# An antibody Fv against a fish PDZ domain

A tyrosine in a loop just past a helix stands out at this site, touched by both chains of the starting antibody. The target is a PDZ domain-containing protein from the fish group Percomorphaceae, possibly just one domain of it. All structures and binding effects here are inferred by computation, and none is measured.

Target sequence: ESKVHQLISFYSGMYIAQLQGGAPWGFTLQGGLEHGEPLIISKVEEGGKADALECPLQAGDEIRIINGINLTGYRQEAIALVKGSYKTLQITVRR

Starting Fv: VH: QVQLVQSGAEVKKPGSSVKVSCKASGGSFNFQMISWVRQAPGQGLEWMGRIVPLFGIANYAQKFQGRVTITADKSTSTAYMELSSLRSEDTAVYYCARPPDDDFKPYNIFEYWGQGTLVTVSS VL: DIQMTQSPSSVSASVGDRVTITCRASQGIRNNLAWYQQTPGKAPKLLIYAASTLNSGVPSRFSGSGSGTDFTLTISSLQPEDFATYYCQQFYDSPLTFGPGTKVDIK

Modelled complex:
Amino acid sequence: ESKVHQLISFYSGMYIAQLQGGAPWGFTLQGGLEHGEPLIISKVEEGGKADALECPLQAGDEIRIINGINLTGYRQEAIALVKGSYKTLQITVRR
Amino acid sequence: QVQLVQSGAEVKKPGSSVKVSCKASGGSFNFQMISWVRQAPGQGLEWMGRIVPLFGIANYAQKFQGRVTITADKSTSTAYMELSSLRSEDTAVYYCARPPDDDFKPYNIFEYWGQGTLVTVSS
Amino acid sequence: DIQMTQSPSSVSASVGDRVTITCRASQGIRNNLAWYQQTPGKAPKLLIYAASTLNSGVPSRFSGSGSGTDFTLTISSLQPEDFATYYCQQFYDSPLTFGPGTKVDIK
């Protein structure tokens, strides 16, 4: 309905967040296939863009999709997509 | 050591185009943004746009939308900025710039800069 | 777009002087501000990021402060190599924007 609802998906524990304005988006990543680990949000900056969402992103959320692109699991790819997000960032996580 | 080396100065006529190159060495090219910033004589710095070479995704400041094209050649670690329909007010030094390699530093700041390319547009 | 302003546009100072430069953003940018130094004929050099964090190799006489909309760069004891133009830059929103610059000249 409204874009302010963050398009959150409730089944399978998947959540969609939409961030506005540009980087910095207010979260950091860790893990990834480089080390045989899931790619997760490591930290959400208090008061930052990711924290200010109606349904904020959380540390421990596993990142699955960035800007409609299904991730391979590599952290470098995800970081490049996040850095490459100009005015909006859509990120889908599994919680 | 990260180094950005730009192509040489150019003199252009109004209405033509210029393409400035920026060859990167000493660091990761594919995963870092390359930005273009210009400076008219005696004036301040103006951000034009940027590209992420890995995905070829470029974005431009609205002022330059439709006139600027930023590209990257991953095989040569070289970024390009092409500005079309040149006017005298496009006379400037054009810089390429990129962020620190450190993942804990912001990536929309400019640690490394090319030497600058003077583009002179005169009739 | 976030507009950046700087004050003063220029300042004349002597070696050893304390110099203070201000930068203002048209909206809150938290601490997402960087400062650059540019000497004539050279590319800008990153001095400070995140409003107050000195970049590697930057002398401790440089300091930055502020958050939100108002920011300050301070040179505690001006040295001959500090005569340059100083620019602030916000990195809170796209597009990235710079202040108009503050020229620090020898008195």
């Amino acid at each position: 309905e409204s874009k302010v609802h963050q398009l959150i998906s409730f089944y399978s524990g998947m959540y969609i967040a939409q961030l506005q304005g540009g980087a910095p988006w207010g979260f950091t990543l860790q893990g990834g296939l480089e080390h045989g680990e899931p790619l997760i949000i490591s930290k959400v900056e208090e008061g930052g863009k990711a924290d200010a969402l109606e349904c904020p992103l959380q540390a421990g959320d596993e990142i699955r999709i960035i800007n409609g692109i299904n991730l391979t699991g590599y952290r470098q790819e995800a970081i490049a997509l996040v850095k490459g997000s100009y005015k909006t960032l859509q990120i889908t996580v599994r919680r | 050591q990260v180094q950005l080396v730009q192509s040489g100065a150019e003199v252009k006529k109004p209405g033509s185009s210029v393409k400035v190159s920026c060859k990167a060495s000493g660091g990761s090219f594919n995963f870092q943004m390359i930005s273009w910033v210009r400076q008219a004589p005696g004036q301040g710095l103006e951000w034009m746009g940027r590209i992420v070479p890995l995905f070829g995704i470029a974005n431009y400041a609205q002022k330059f939308q439709g006139r600027v094209t930023i590209t990257a050649d991953k095989s040569t670690s070289t970024a390009y900025m092409e500005l079309s329909s040149l006017r005298s007010e496009d006379t400037a030094v054009y810089y390429c710039a990129r962020p620190p390699d450190d993942d804990f530093k912001p990536y929309n700041i400019f640690e490394y800069w090319g030497q600058g390319t003077l583009v002179t547009v005169s009739s | 777009d976030i507009q950046m302003t700087q004050s003063p546009s220029s300042v004349s100072a002597s070696v050893g002087d304390r110099v203070t430069i201000t930068c203002r953003a048209s909206q809150g940018i938290r601490n997402n501000l960087a400062w650059y130094q540019q000497t004539p004929g050279k590319a800008p050099k990153l001095l400070i990021y995140a409003a107050s964090t000195l970049n590697s190799g930057v002398p401790s006489r440089f300091s930055g402060s502020g958050s939100g909309t108002d920011f300050t760069l301070t040179i505690s004891s001006l040295q001959p190599e500090d005569f340059a133009t100083y620019y602030c830059q916000q990195f809170y929103d796209s597009p990235l924007t710079f202040g108009p610059g503050t020229k620090v000249d020898i008195k």

Numbering is sequential along each chain and follows no antibody scheme. Binder residues are marked heavy or light, and the other contact partners belong to the target.

That tyrosine, Tyr86, meets heavy Trp47, Asn59 and Tyr60 and light Ser94. The heavy chain also covers the target helix from Gln76 to Gly84, while the light chain reaches Gly21, Pro24 and the stretch from Glu45 to Lys49. Each step makes one replacement in the running best, initially the starting Fv.

## Step 1: heavy Phe31Tyr

Heavy Phe31, in CDR-H1, rests against Gln76 on the target helix. Carrying Phe31Tyr, the binder is predicted to bind about as well as the running best, which stays. Tyrosine keeps the contact and its hydroxyl finds no partner, while heavy Phe55 loses touch with Glu77.

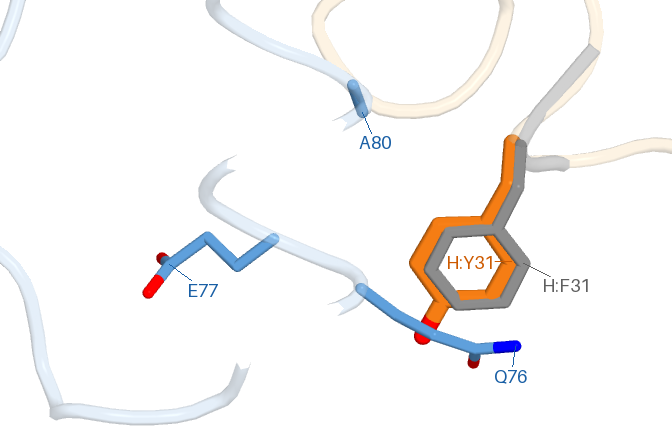
Heavy Phe31Tyr near Gln76, Glu77 and Ala80, with the old side chain gray, the new one orange and target residues blue. The close-ups each come from a single predicted structure, whose polar contacts are dashed; the text goes by what most predictions agree on, which may be fewer bonds.

## Step 2: light Asn32Phe

Light Asn32, in CDR-L1, lies against the target's Pro24. Predicted affinity for the Asn32Phe variant drops sharply, and it is discarded. The complex cannot be modelled reliably. Aromatic rings often stack well on proline, but there may be too little room here.

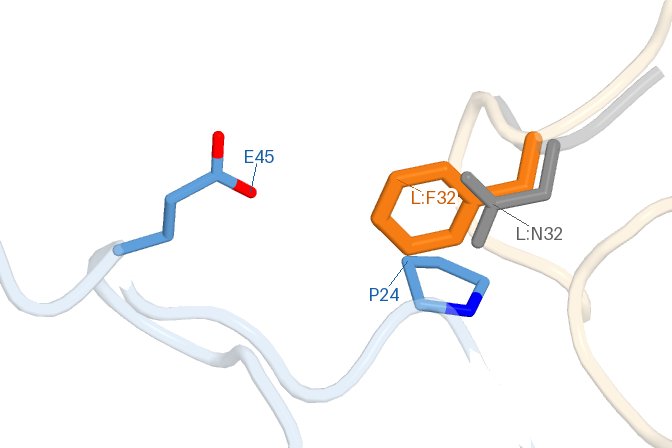
Light Asn32Phe with target Pro24 and Glu45.

## Step 3: heavy Phe31Leu

Leucine replaces the heavy Phe31 ring that touches Gln76. With Phe31Leu included, the binder is expected to track the running best closely, so phenylalanine stays. Leucine still meets Gln76, and its backbone hydrogen-bonds to Lys83. Heavy Val52 gains contact with Lys83 and heavy Leu54 with Ala80, for no net benefit. The ring appears dispensable.

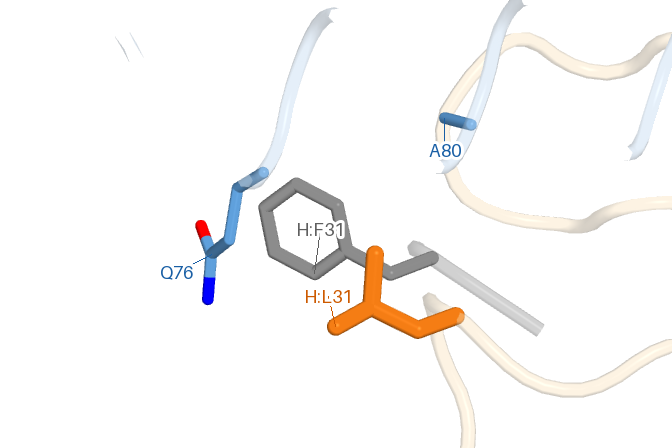
Heavy Phe31Leu with target Gln76 and Ala80.

## Step 4: heavy Asn59Gln

Heavy Asn59, in CDR-H2, sits against Tyr86. Following Asn59Gln, the target is predicted to be bound far worse than by the running best, so asparagine remains. No dependable binding orientation emerges. The amide is the same but one methylene farther out, which suggests that reach matters here.

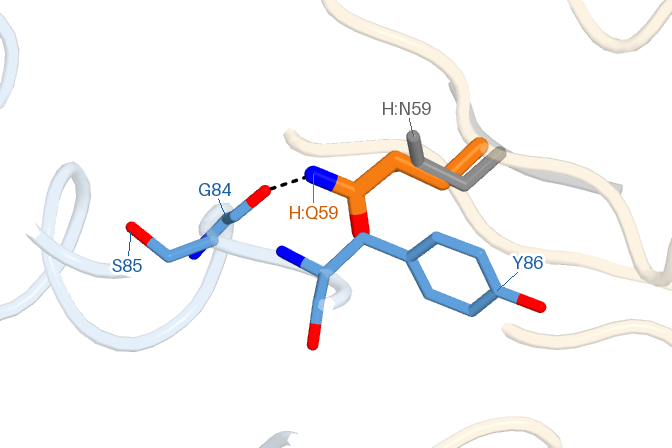
Heavy Asn59Gln with target Gly84, Ser85 and Tyr86.

## Step 5: light Ser94Asp

Light Ser94, in CDR-L3, shares a main-chain hydrogen bond with Gly21, touches Tyr86 and hydrogen-bonds to its backbone. Carrying Ser94Asp, the binder is greatly improved in predicted binding and becomes the running best.

Aspartate keeps the Gly21 bond and Tyr86 contact, lies against Lys87, and bonds to the backbone of Lys87 instead of Tyr86. A short carboxylate is a good acceptor for a backbone NH, and the nearby lysine may favor its charge, although no salt bridge appears. Elsewhere, heavy Arg50 leaves Gly84 for the Ser85 backbone, heavy Val52 meets Lys83, and heavy Asn108 loses its bond to Ala23.

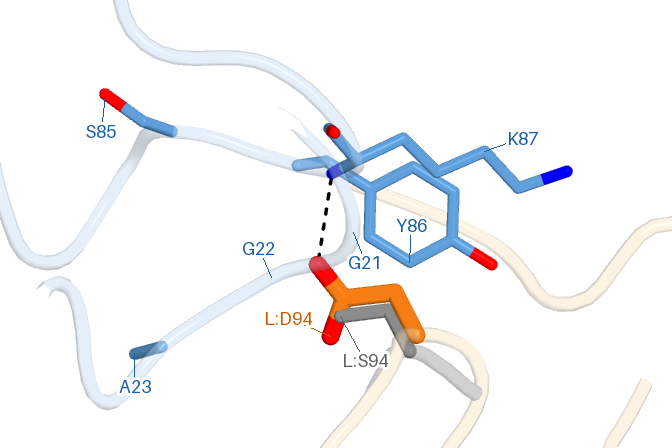
Light Ser94Asp with target Gly21, Tyr86 and Lys87.

## Step 6: heavy Val52Trp

Heavy Val52, in CDR-H2, fits against Ala80 and Lys83 on the helix. Predicted affinity for the Val52Trp variant falls steeply, and valine is retained. The variant has no trustworthy placement on the target, probably because an indole cannot fit where valine already touches the helix.

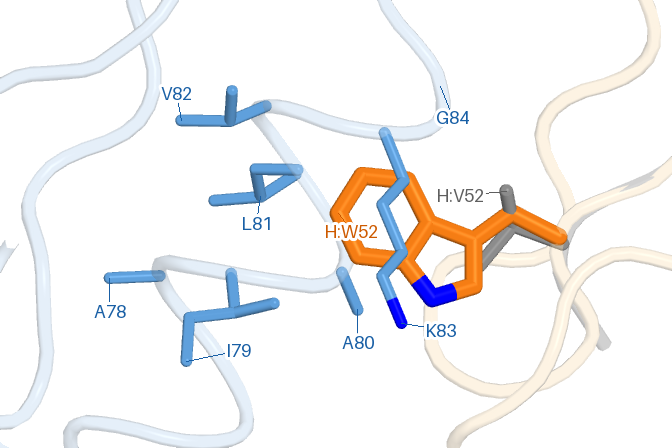
Heavy Val52Trp laid onto the earlier design's pose, with the target segment from Ala78 to Gly84.

## Step 7: heavy Ile57Phe

Heavy Ile57, also in CDR-H2, covers Gly84 at the helix end. With Ile57Phe in place, the binder should roughly match the running best in predicted binding, so isoleucine stays. The ring touches Ile69 instead, and heavy Arg50 loses its bond to the Lys83 backbone. One nonpolar contact seems to stand in for another.

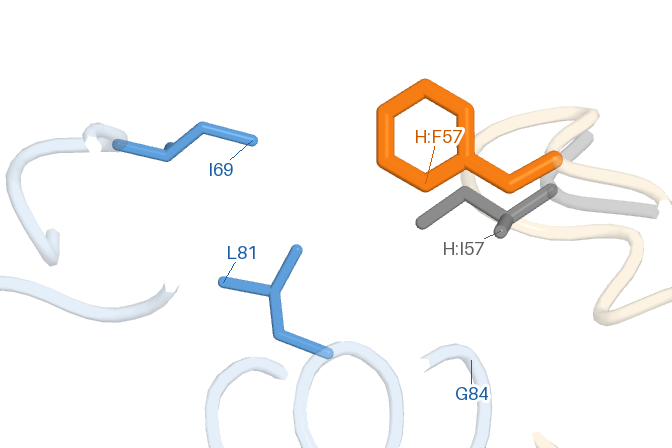
Heavy Ile57Phe with target Ile69, Leu81 and Gly84.

## Step 8: heavy Phe31Tyr

In the design with light Asp94, heavy Phe31 touches Gln76 and bonds to Lys83 through its backbone. Following Phe31Tyr, the target is expected to be bound about as well as by the running best, which stands. Only the Gln76 contact remains, suggesting that the backbone bond contributes little.

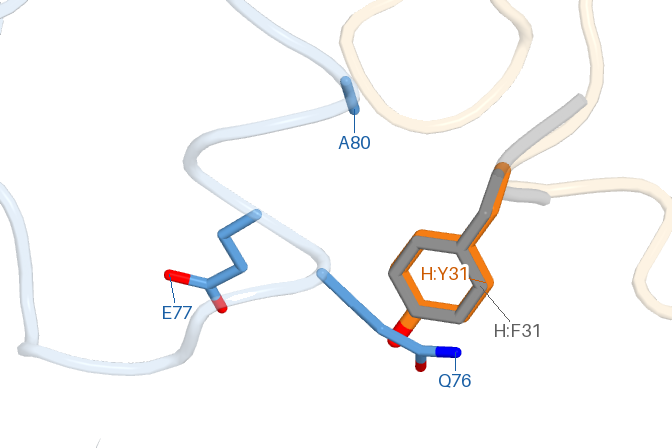
Heavy Phe31Tyr with target Gln76, Glu77 and Ala80.

## Step 9: light Tyr92Leu

Light Tyr92, in CDR-L3, lies along Lys49 and bonds to it through its backbone. Carrying Tyr92Leu, the binder is severely impaired in predicted binding, so tyrosine stays. Leucine keeps both interactions. Heavy Arg50 loses its Lys83 bond, but that costs nothing evident in step 7, so the contacts do not explain the drop. The ring may cover the lysine better or support the loop.

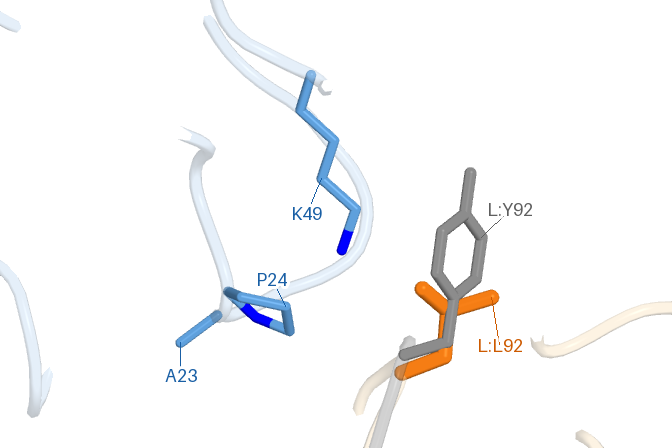
Light Tyr92Leu with target Ala23, Pro24 and Lys49.

## Step 10: heavy Val52Tyr

Tyrosine replaces heavy Val52 at its contact with Ala80 and Lys83. Predicted affinity for the Val52Tyr variant goes far down, and it is set aside. As with tryptophan, the modelled complex is unreliable. Both results point to a space too tight for a large aromatic.

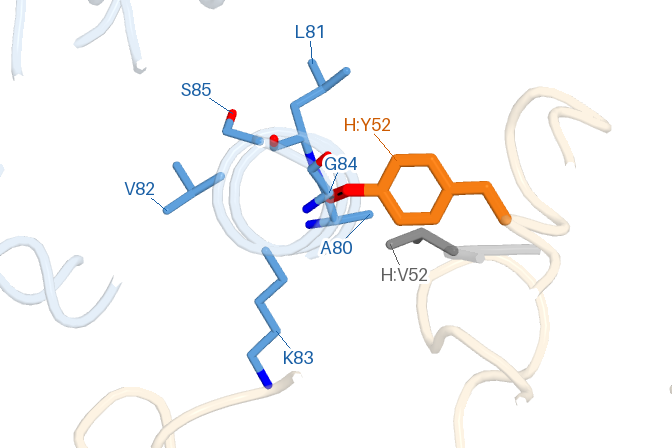
Heavy Val52Tyr with the target segment from Ala80 to Ser85.

## Step 11: heavy Pro99Glu

Heavy Pro99, in CDR-H3, makes no consistent contact with the target. With Pro99Glu included, the binder is predicted to outbind the running best, and it takes over that role.

Glutamate forms a salt bridge with Lys83. Heavy Asn59 also gains a hydrogen bond to the Gly84 backbone, while heavy Arg50 loses its bond to the Lys83 backbone. The gain likely comes from placing a countercharge beside a lysine that heavy Val52 and Tyr107 already flank.

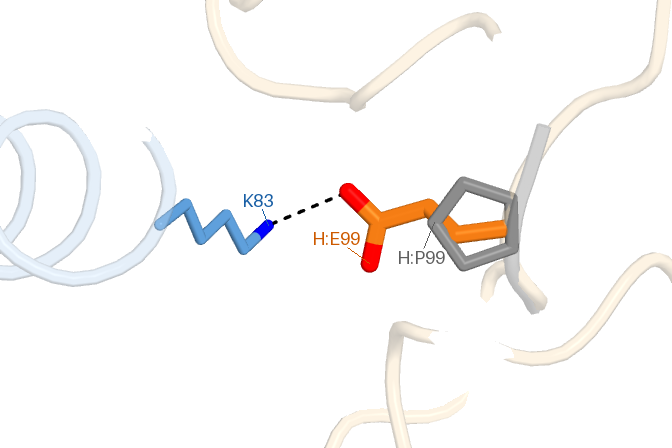
Heavy Pro99Glu with target Lys83.

## Step 12: heavy Phe31Tyr

With heavy Glu99 present, heavy Phe31 still touches Gln76 and makes its backbone bond to Lys83. Following Phe31Tyr, predicted binding stays level with the running best, and phenylalanine is kept. Both interactions survive, and the hydroxyl again seems to add nothing.

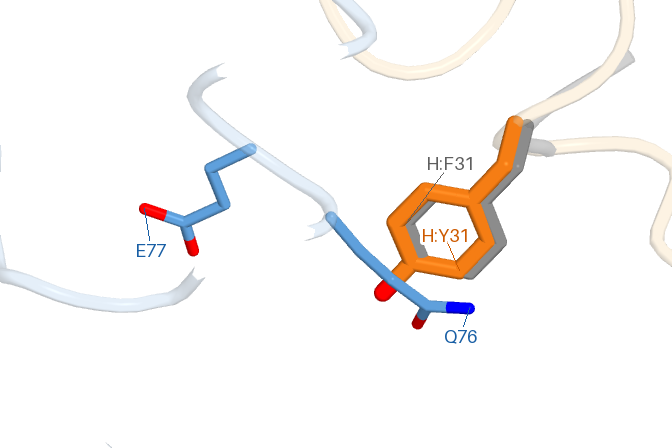
Heavy Phe31Tyr with target Gln76 and Glu77.

## Step 13: heavy Asn59Trp

Heavy Asn59 now bonds to the Gly84 backbone as well as touching Tyr86. Carrying Asn59Trp, the binder is predicted to bind worse than the running best, which holds. Tryptophan spreads over Gly84, Ser85 and Tyr86 without the hydrogen bond. Heavy Arg50 bonds to Gly84, but heavy Val52, Leu54 and Ile57 each lose a helix contact. The bulk plausibly pushes CDR-H2 away.

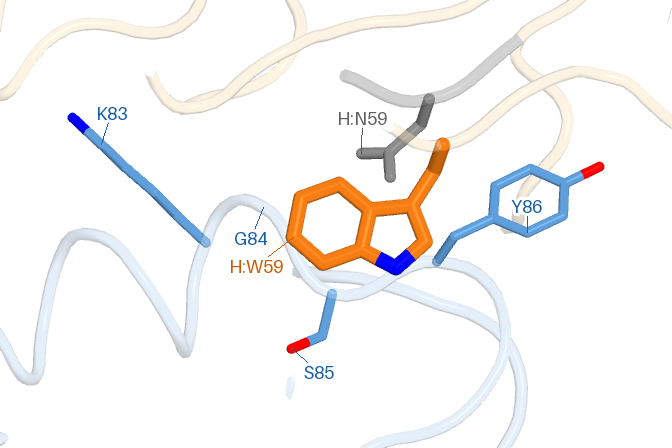
Heavy Asn59Trp with target Lys83, Gly84, Ser85 and Tyr86.

## Step 14: heavy Ile57Leu

Heavy Ile57, resting on Gly84, is replaced by its isomer. Predicted affinity for the Ile57Leu variant stays about the same, and it is not adopted. Leucine reaches Leu81 as well as Gly84. Together with phenylalanine, it suggests a position that accepts several hydrophobic shapes.

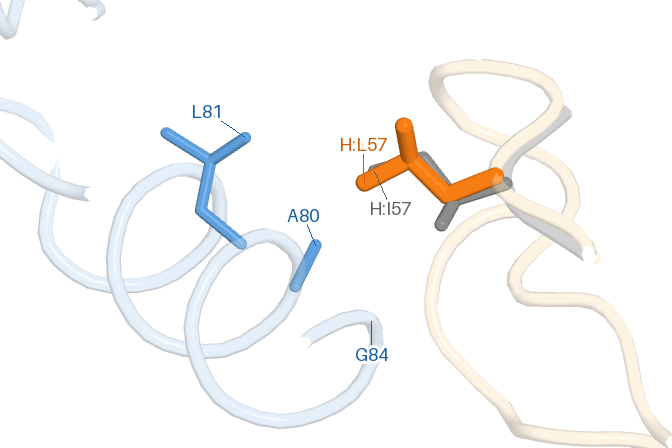
Heavy Ile57Leu with target Ala80, Leu81 and Gly84.

## Step 15: heavy Phe31Ile

Isoleucine replaces heavy Phe31, which touches Gln76 and has a backbone bond to Lys83. With Phe31Ile included, the binder is expected to keep pace with the running best without displacing it. Both interactions persist, and heavy Ile57 picks up Leu81. Neither interaction seems to need a particular side-chain shape.

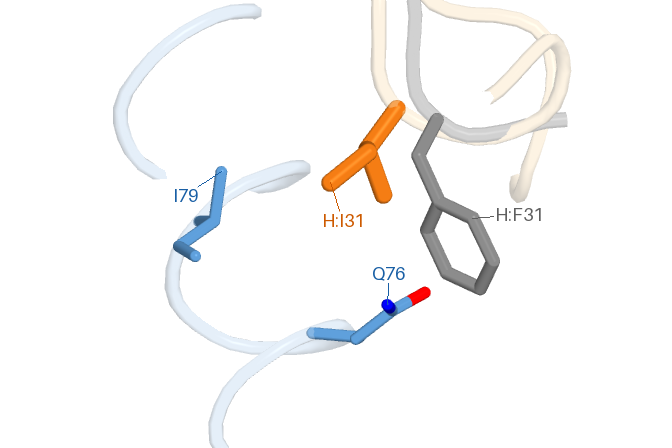
Heavy Phe31Ile with target Gln76 and Ile79.

## Step 16: light Asp94Gln

Light Asp94 touches Tyr86 and Lys87 and bonds to the backbones of Gly21 and Lys87. Following Asp94Gln, the target is predicted to be bound much worse than by the running best, so aspartate stays.

Glutamine loses the Lys87 bond but keeps the rest. Heavy Arg50 returns to Gly84 and heavy Glu99 presses against Lys83, while heavy Val52, Leu54 and Ile57 lose helix contacts. Serine and glutamine both lack the charge and the Lys87 bond, so either feature could explain aspartate's advantage.

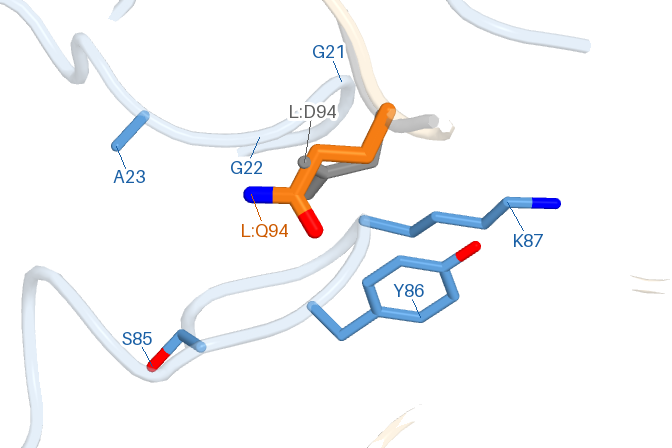
Light Asp94Gln with target Gly21, Tyr86 and Lys87.

## Step 17: light Asn32Asp

Light Asn32, against Pro24, becomes an acid of similar shape. Carrying Asn32Asp, the binder is essentially unchanged in predicted binding, and asparagine remains. The Pro24 contact holds, though light Arg30 loses its bond to the Glu46 backbone and its packing against Gly47. Given the phenylalanine result, size appears to matter more than charge.

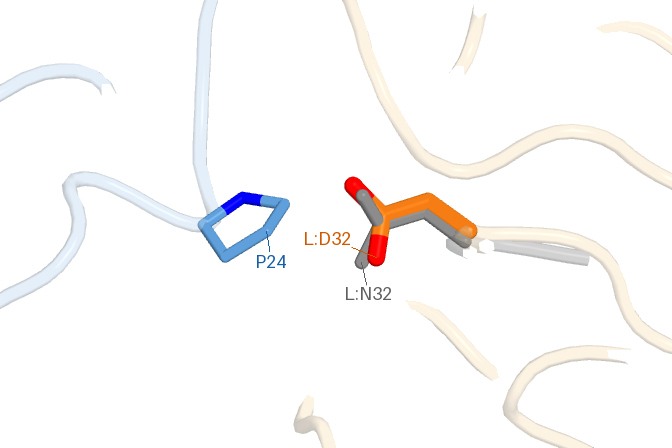
Light Asn32Asp with target Pro24.

## Step 18: heavy Asn59Phe

Phenylalanine replaces heavy Asn59, which bonds to the Gly84 backbone and touches Tyr86. Predicted affinity for the Asn59Phe variant goes down, and the running best stands.

The ring keeps only the Tyr86 contact. Heavy Met33 and Arg50 engage Gly84 and heavy Glu99 presses against Lys83, but heavy Val52, Leu54 and Phe55 each lose a helix contact. Every replacement tried here is larger than asparagine, so crowding is plausible, though it does not explain why glutamine fares worst.

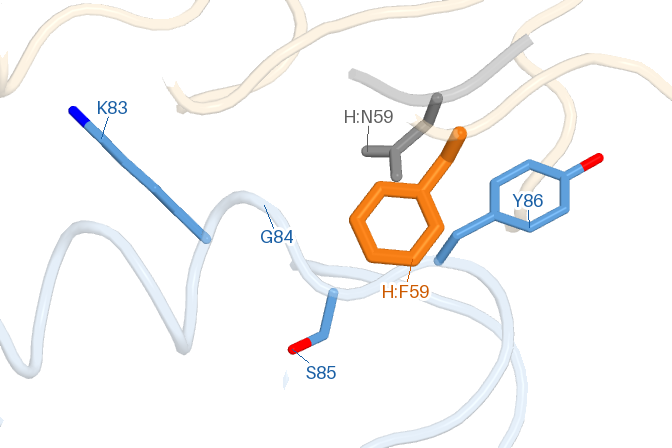
Heavy Asn59Phe with target Lys83, Gly84, Ser85 and Tyr86.

## The final design

The best design overall carries light Ser94Asp and heavy Pro99Glu. It is predicted to bind far better than the starting Fv, and its interface is modelled with confidence.

Final Fv: VH: QVQLVQSGAEVKKPGSSVKVSCKASGGSFNFQMISWVRQAPGQGLEWMGRIVPLFGIANYAQKFQGRVTITADKSTSTAYMELSSLRSEDTAVYYCAREPDDDFKPYNIFEYWGQGTLVTVSS VL: DIQMTQSPSSVSASVGDRVTITCRASQGIRNNLAWYQQTPGKAPKLLIYAASTLNSGVPSRFSGSGSGTDFTLTISSLQPEDFATYYCQQFYDDPLTFGPGTKVDIK

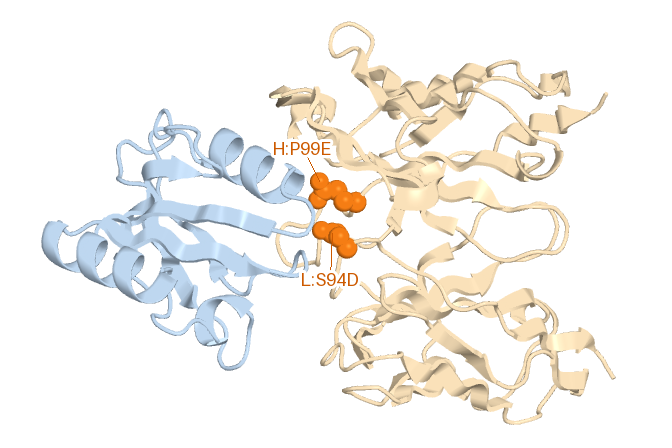
The whole final complex, with the target pale blue, the binder pale orange and the side chains that differ from the start as orange spheres.

## What this target wants from a binder

The predictions favor acidic residues placed beside the target's lysines. Aspartate at light 94 gives the larger gain, bonding to the Lys87 backbone, and glutamate at heavy 99 adds a salt bridge to Lys83. Light Asp93 pairs with Lys49 and light Arg30 with Glu45, though neither position is varied. The same holds for heavy Trp47 and Tyr60 at Tyr86, heavy Leu54 and Phe55 on the helix, and heavy Tyr107 at Ala23 and Lys83.

The predictions also favor compact side chains at close contacts: valine at heavy 52, asparagine at heavy 59, and asparagine or aspartate at light 32. Light 92, against Lys49, prefers tyrosine to leucine. Heavy 31 and 57 accept every hydrophobic or aromatic replacement tried, but none improves predicted binding.

The replacements to avoid, by these predictions, are large aromatics at heavy 52, heavy 59 and light 32, glutamine at heavy 59 or light 94, and leucine at light 92.